Fitting a minibinder to a Roadblock/LAMTOR2 domain

A phenylalanine juts from a helix of our target, offering its flat, oily ring to a partner. The target is a Roadblock/LAMTOR2 domain-containing protein from Candidatus Marsarchaeota group 2, and the partner is a three-helix minibinder of 63 residues. Every structure and outcome here is computed, and nothing has been measured.

Target: MLSTEGVFPSATMYLMYRKVFKYAWIFNFKLSDLLKDIRGSLKSILDQHLKAVILIDRYGTQLASVSSIDLQRETLSKVSAVLYGSAERLGETLSRGSPRYIIIEYNNMVLCIVKTMSGKYVVVGVSDGYTQDIRSKLEGLSVKL

Starting binder: MSEIERLAAIIKRRYGPELAQEALDAYRAAVEALRRAGFSEEEVRQGARLFEDQLRETLERVQ

This is the structural model for those sequences.
């Protein structure tokens, strides 16, 4: 985070660095606070079955995630965005709009994908195969985003 | 004003317009503070680039 450009700068360049870093750090703290709040919301819906919750944008960029299991979160985020985008295209073709949710059941694992109320994000939930509450938990979170 | 606008667009897409505007406001405040301190336009451009680099690193780090 420190400036390493050149040797120790003149007093003039030092003043420049101080002013620039002041404003950059103020923004950093605001972003950190926002991410902390989002992660808290994701964590609050984890339980014995819902093992991971990931918030992504529509392009597959992970915005926040919490997980009690080991996952390839970056890959999962990108693939989930593609899946959701494909489901939207299918709904458009059928003249039915966006999907309300996607569930994929694997052996001993369930993936659930829900669009947020704002439409800007997608929430991905991973459970240990129990499906009863996963959609409702993700939908409860999604109305806040 | 291409790089700061690009970064702000990323922030807007990920975190919403309010935080993106705060990044733009912080950038403008930094540039104005440098000009008020008497830095040359070349030095102001260097300071703006430093801000952009810091912002970019922050966005990469929080992913």

That ring is the target's Phe27, with Tyr23 and Met16 to one side and Leu31 to the other. Each step mutates the running best binder, and only an improvement is carried forward.

Step 1. Binder Ile11 lies against target Phe27, Phe39 against Thr12, Leu15 and Met16, Phe51 against Val20, Tyr23 and Ala24, and Val62 against Leu31 and Leu35. Would you keep the Ile11His/Phe39Arg/Phe51Trp/Val62Ala variant or drop it?

Prediction: Drop it; modelled binding suffers badly. No reliable bound arrangement emerges, perhaps because several nonpolar contacts change in size or polarity at once.

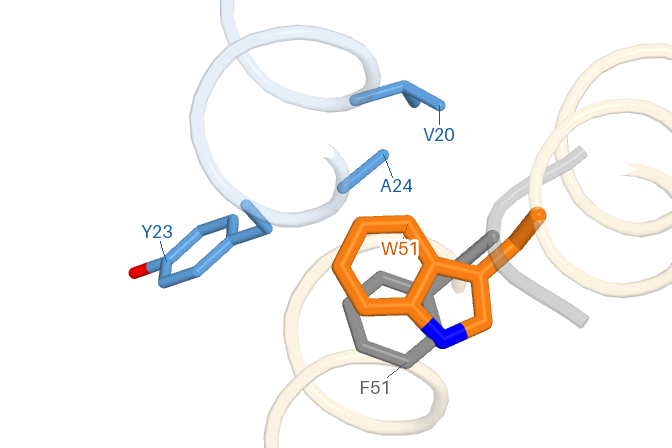
Phe51Trp, with the old side chain gray, the new one orange, and target Val20, Tyr23 and Ala24 blue. Only one of the repeated predictions is pictured each time, with dashes for its possible hydrogen bonds; the discussion ignores those that don't recur across predictions.

Step 2. Binder Ala33 grazes target Lys19 and Tyr23, Gln54 meets Phe21 and Ala24, and Thr58 hydrogen-bonds to Asn28. How does Ala33Ser/Gln54Asn/Thr58Leu change binding?

Prediction: It greatly boosts expected binding and becomes the running best. Ser33 settles against target Tyr23, Asn54 keeps Phe21 and takes over the hydrogen bond to Asn28, and Leu58 spans Phe27, Asn28 and Leu31. Binder Arg14 leaves target Leu63. Together, the mutations plausibly bury more oily surface while still satisfying the target's asparagine.

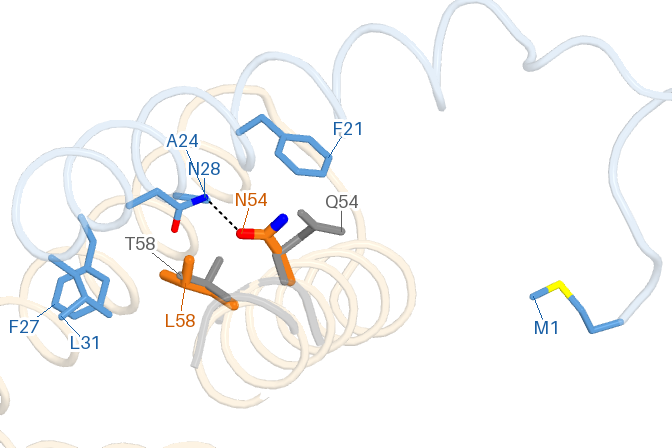
Gln54Asn/Thr58Leu beside target Phe21, Phe27, Asn28 and Leu31.

Step 3. Binder Tyr15 rests among target Leu31, Leu34 and Leu63, while Phe39 covers Thr12, Leu15 and Met16. Your verdict on Tyr15Phe/Phe39Ala?

Prediction: Strongly detrimental. The binder cannot be placed with confidence. Losing the ring at 39 probably uncovers nonpolar surface, though the missing tyrosine hydroxyl may matter too.

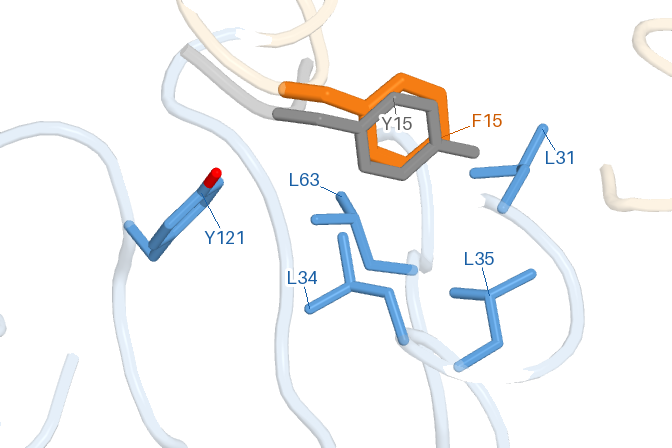
Tyr15Phe among target Leu31, Leu34, Leu63 and Tyr121.

Step 4. Binder Arg13 forms a salt bridge with target Asp57 and leans on Tyr59; binder Leu55 touches target Phe27. What happens to affinity with Arg13His/Leu55Lys?

Prediction: Predicted affinity falls steeply, and the docking is uncertain. Histidine is shorter than arginine and mostly neutral, while lysine brings charge into an oily contact; either could be costly.

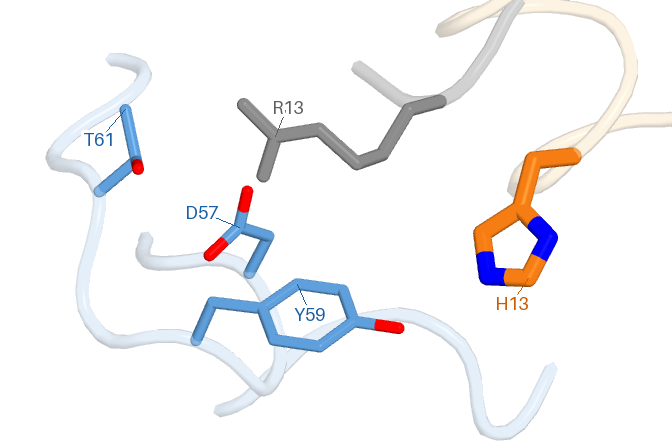
Arg13His, overlaid on the earlier design's pose, with target Asp57, Tyr59 and Thr61.

Step 5. Binder Ala26 touches target Tyr23, Phe39 covers the Met16 patch, and Leu58 spans Phe27, Asn28 and Leu31. Would you keep Ala26Val/Phe39Leu/Leu58His or drop it?

Prediction: Drop it; computed binding suffers. Val26 stays on target Tyr23, but binder Ala29 and Ser33 leave it. Leu39 shifts to target Met13, and His58 gives up Phe27 while hydrogen-bonding to Ser32 and the Asn28 backbone. The new bonds apparently do not repay the disturbed packing.

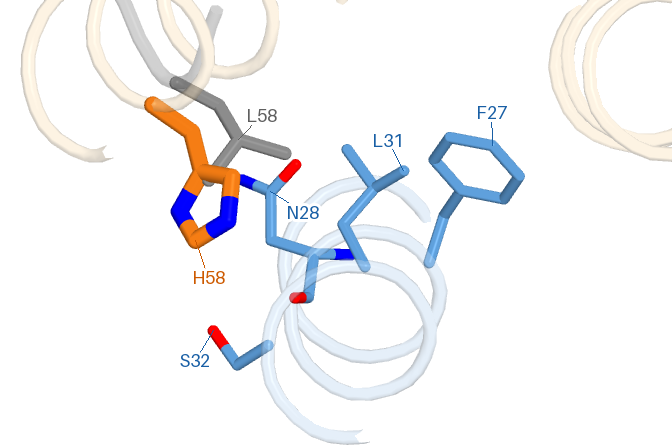
Leu58His with target Phe27, Asn28, Leu31 and Ser32.

Step 6. Binder Tyr15 sits in the target's leucine cluster, Leu19 on its Phe27 and Ala29 on its Tyr23. How does Tyr15Phe/Leu19Phe/Ala29Asp change binding?

Prediction: It severely erodes modelled binding, leaving no trustworthy complex. A lost hydroxyl, crowding at target Phe27 and a charge beside Tyr23 are all possible causes.

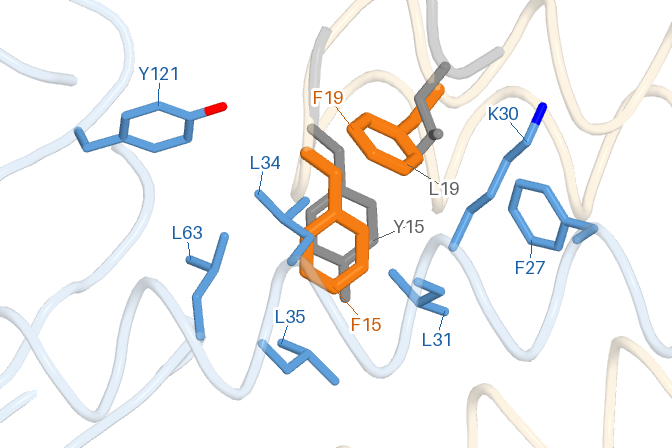
Tyr15Phe/Leu19Phe near target Phe27, Leu31, Leu34 and Leu63.

Step 7. Binder Arg13 pairs with target Asp57, and Leu55 presses on target Phe27. What is the verdict on Arg13Lys/Leu55Tyr?

Prediction: Highly detrimental. Lys13 keeps target Tyr59 but loses the salt bridge, while Tyr55 reaches target Ala24 as well as Phe27. The shorter cation or the bulkier ring may fit poorly; extra contact alone is no guarantee.

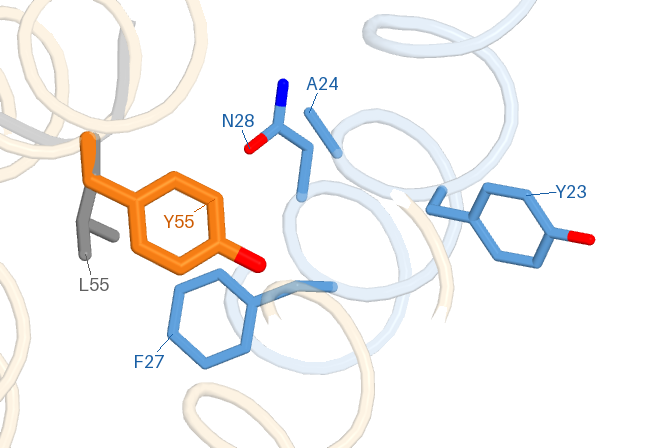
Leu55Tyr facing target Tyr23, Ala24, Phe27 and Asn28.

Step 8. Binder Ser33 meets target Tyr23, Glu43 skims Thr12 and Met16, Leu58 covers Phe27, Asn28 and Leu31, and Val62 touches Leu35. How does affinity respond to Ser33Ala/Glu43Gln/Leu58Ala/Val62Leu?

Prediction: Predicted affinity drops sharply. Ala33 and Gln43 sit much as their predecessors do, and Leu62 adds target Leu31, but Ala58 only brushes Asn28. The space vacated at 58 is the likeliest cause.

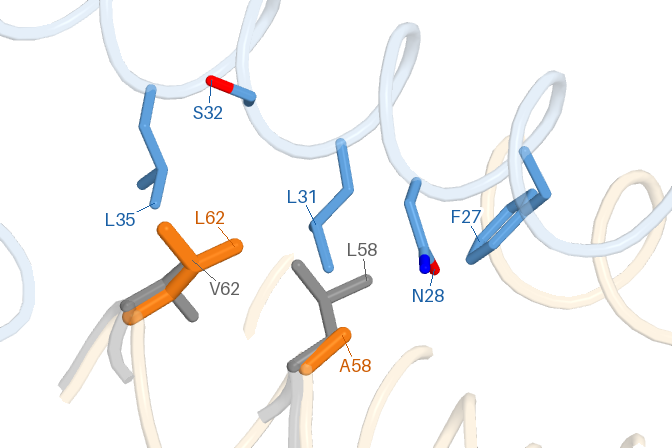
Leu58Ala/Val62Leu along target Phe27, Asn28, Leu31 and Leu35.

Step 9. Binder Leu19 contacts target Phe27, Ala30 lies against Tyr23, and Gln63 against Thr61. Do we keep Leu19Pro/Ala30Phe/Gln63Arg or drop it?

Prediction: Drop it; expected binding suffers heavily, with no dependable placement. Proline may disrupt the second helix, and a ring may not fit where alanine sits.

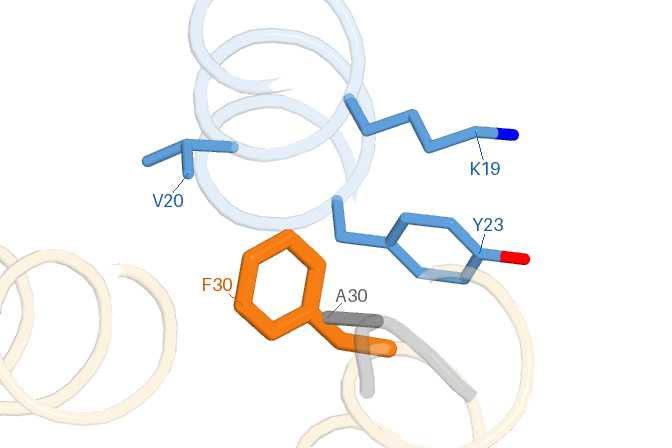
Ala30Phe beside target Lys19, Val20 and Tyr23.

Step 10. Binder Ala30 faces target Tyr23, Ala37 meets Lys19, Leu58 bridges Phe27 and Leu31, and Leu59 just reaches Leu31. What does Ala30Glu/Ala37Tyr/Leu58Ile/Leu59Val do to binding?

Prediction: It erodes computed binding drastically, and the complex is unresolved. Enlarging the alanines could push the proteins apart, and side chains branched near the backbone suit helices less well than leucine does.

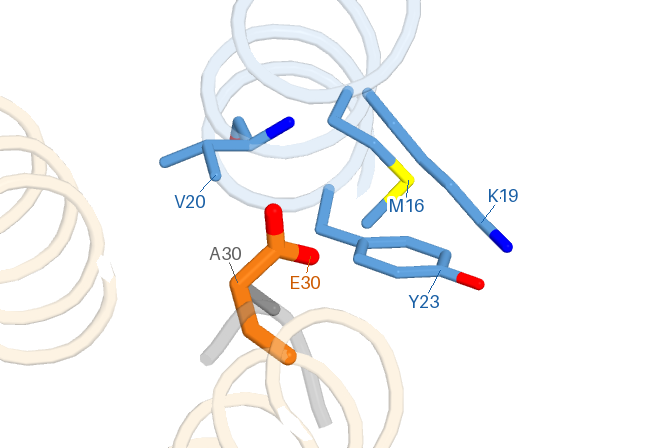
Ala30Glu with target Met16, Lys19, Val20 and Tyr23.

Step 11. Binder Arg14 makes a backbone hydrogen bond to target Tyr121, and Phe51 nestles among target Val20, Tyr23 and Ala24. Your verdict on Arg14Pro/Phe51His?

Prediction: Very detrimental, with no convincing bound structure. Proline may distort the first helix, while histidine puts polar atoms on a largely hydrophobic patch.

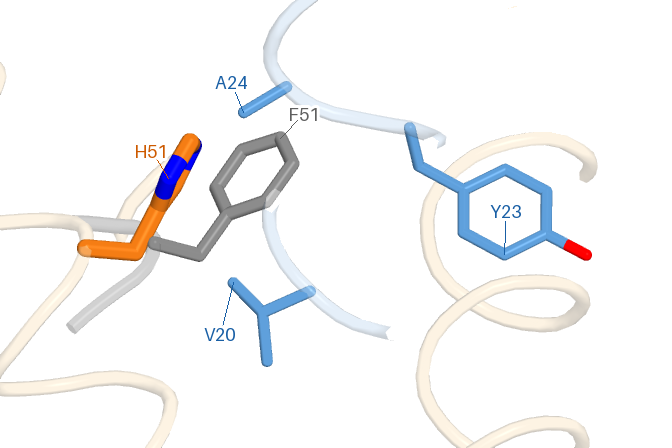
Phe51His, overlaid on the earlier design's pose, with target Val20, Tyr23 and Ala24.

Step 12. Binder Gly16, in a loop, grazes target Lys120, and Gln46 lies on target Met16. How would you describe affinity after Gly16Ser/Gln46Glu?

Prediction: Predicted affinity rises, and this becomes the running best. Ser16 and Glu46 keep the same contacts, which explains little. Nearby, binder Tyr15 gains a backbone hydrogen bond to target Lys120 while leaving Leu34, and binder Arg14 regains target Leu63, so the loop may settle differently.

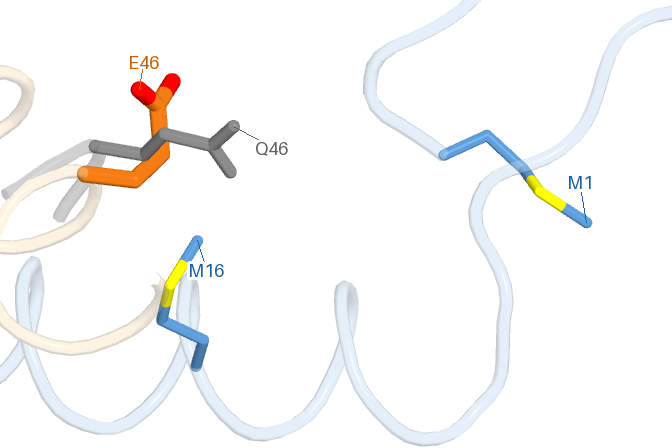
Gln46Glu near target Met1 and Met16.

Step 13. Binder Ala29 touches target Tyr23, and Phe39 caps target Thr12, Leu15 and Met16. Would you keep or drop Ala29Trp/Phe39Trp?

Prediction: Drop it; modelled binding suffers greatly, and the binder finds no clear seat. Tryptophan is probably too bulky for one or both sites.

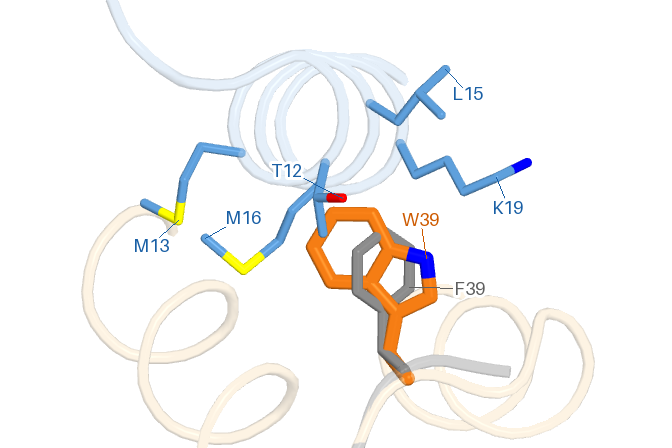
Phe39Trp, overlaid on the earlier design's pose, with target Thr12, Leu15 and Met16.

Step 14. Binder Glu22 touches target Phe27 and forms a salt bridge with Lys30. Binder Ala26 skims target Tyr23 and Phe27, Ala29 meets Tyr23, and Val62 meets Leu35. How does Glu22Val/Ala26Ser/Ala29Ser/Val62Ser change binding?

Prediction: It boosts expected binding and becomes the running best. Val22 lies against target Phe27 and Lys30 without the salt bridge, Ser26 and Ser29 both meet Tyr23, and Ser62 only grazes Gln62. Binder Tyr15 recovers target Leu34. Closer packing around the target's rings may outweigh the lost charge pair.

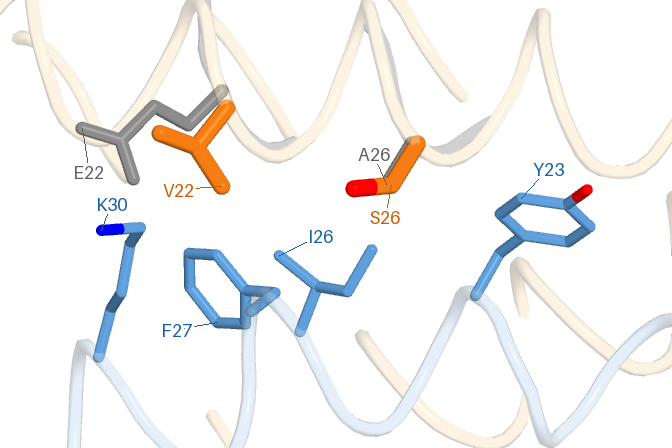
Glu22Val/Ala26Ser opposite target Tyr23, Ile26, Phe27 and Lys30.

Step 15. Binder Leu19 rests on target Phe27, Ala30 on Tyr23, Phe39 on the Met16 patch, and Phe51 on Val20, Tyr23 and Ala24. What is your verdict on Leu19Phe/Ala30Met/Phe39Trp/Phe51Leu?

Prediction: Severely detrimental, with no credible docking. All the replacements are hydrophobic, which suggests that shape matters as well as oiliness.

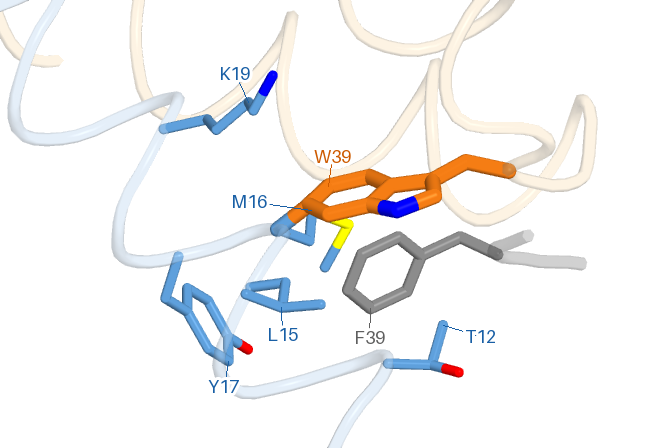
Phe39Trp beside target Thr12, Leu15, Met16 and Lys19.

Step 16. Binder Ser29 and Ser33 both lie along target Tyr23. What becomes of affinity with Ser29Ala/Ser33Ala?

Prediction: Predicted affinity holds about steady, so the running best keeps its serines. Both alanines still touch the ring, suggesting that these hydroxyls contribute little.

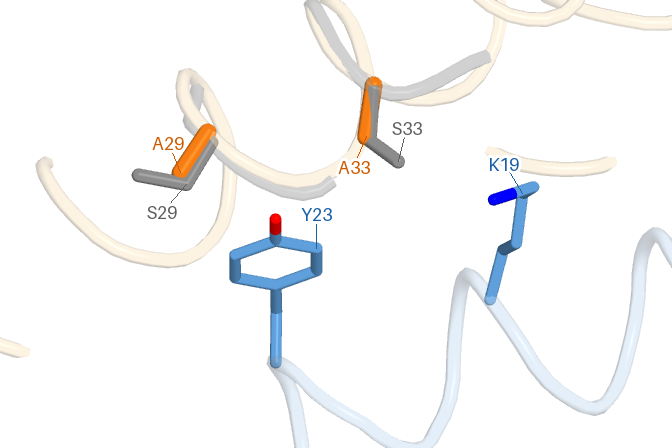
Ser29Ala/Ser33Ala alongside target Lys19 and Tyr23.

Step 17. Binder Ala30 abuts target Tyr23, and Glu46 touches target Met16. Should we keep Ala30Asp/Glu46Gln or drop it?

Prediction: Drop it; computed binding suffers badly, and the binder's position is uncertain. Earlier designs dock with Gln46, so suspicion falls on burying the charge of Asp30 in a tight space.

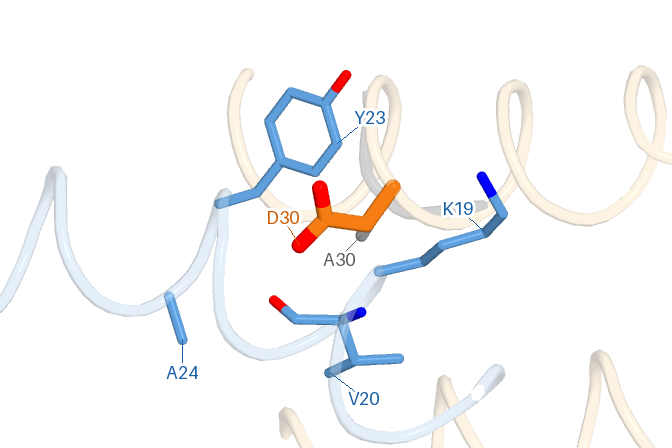
Ala30Asp, overlaid on the earlier design's pose, with target Lys19, Val20 and Tyr23.

Step 18. Binder Leu19 leans on target Phe27, and Ser29 on target Tyr23. Briefly, how does Leu19Glu/Ser29Ala change binding?

Prediction: It deeply erodes modelled binding, and no reliable complex forms. Since Ala29 is tolerated in step 16, the likelier cause is a carboxylate replacing leucine against the target's phenylalanine.

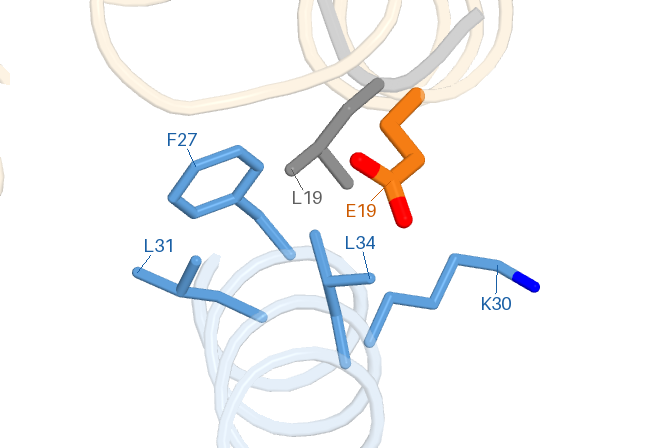
Leu19Glu, overlaid on the earlier design's pose, with target Phe27, Lys30, Leu31 and Leu34.

The best design overall comes from step 14 and also carries the mutations of steps 2 and 12. Its interface is confidently modelled, and it is predicted to bind far better than the start.

Final binder: MSEIERLAAIIKRRYSPELAQVALDSYRSAVESLRRAGFSEEEVREGARLFEDNLRELLERSQ

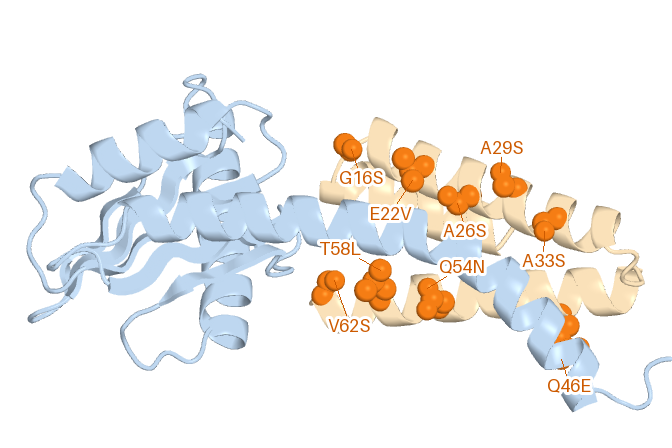
The final complex, with the target pale blue, the binder pale orange, and side chains that differ from the start as orange spheres.

So what does this target want? The predictions favor an aliphatic collar around its Phe27, made of binder Ile11, Leu19, Val22, Ala23, Leu55 and Leu58, the last also reaching target Leu31. Along its Tyr23 they favor small binder residues: serine at 26, alanine at 30, and either at 29 and 33. Binder Phe39 and Phe51 cover the target's Met16 and Val20 patches. Binder Arg14 and Tyr15 combine packing on target Leu63 with backbone hydrogen bonds around Tyr121. Neither starting salt bridge survives in the final model.

The predictions disfavor charge or aromatic bulk in the collar, shrinking Leu58, enlarging Ala30, replacing the binder's interface aromatics, and putting proline in its helices. Because the mutations come in groups, each preference is an inference, but together they point to close nonpolar packing with side chains sized to the space available.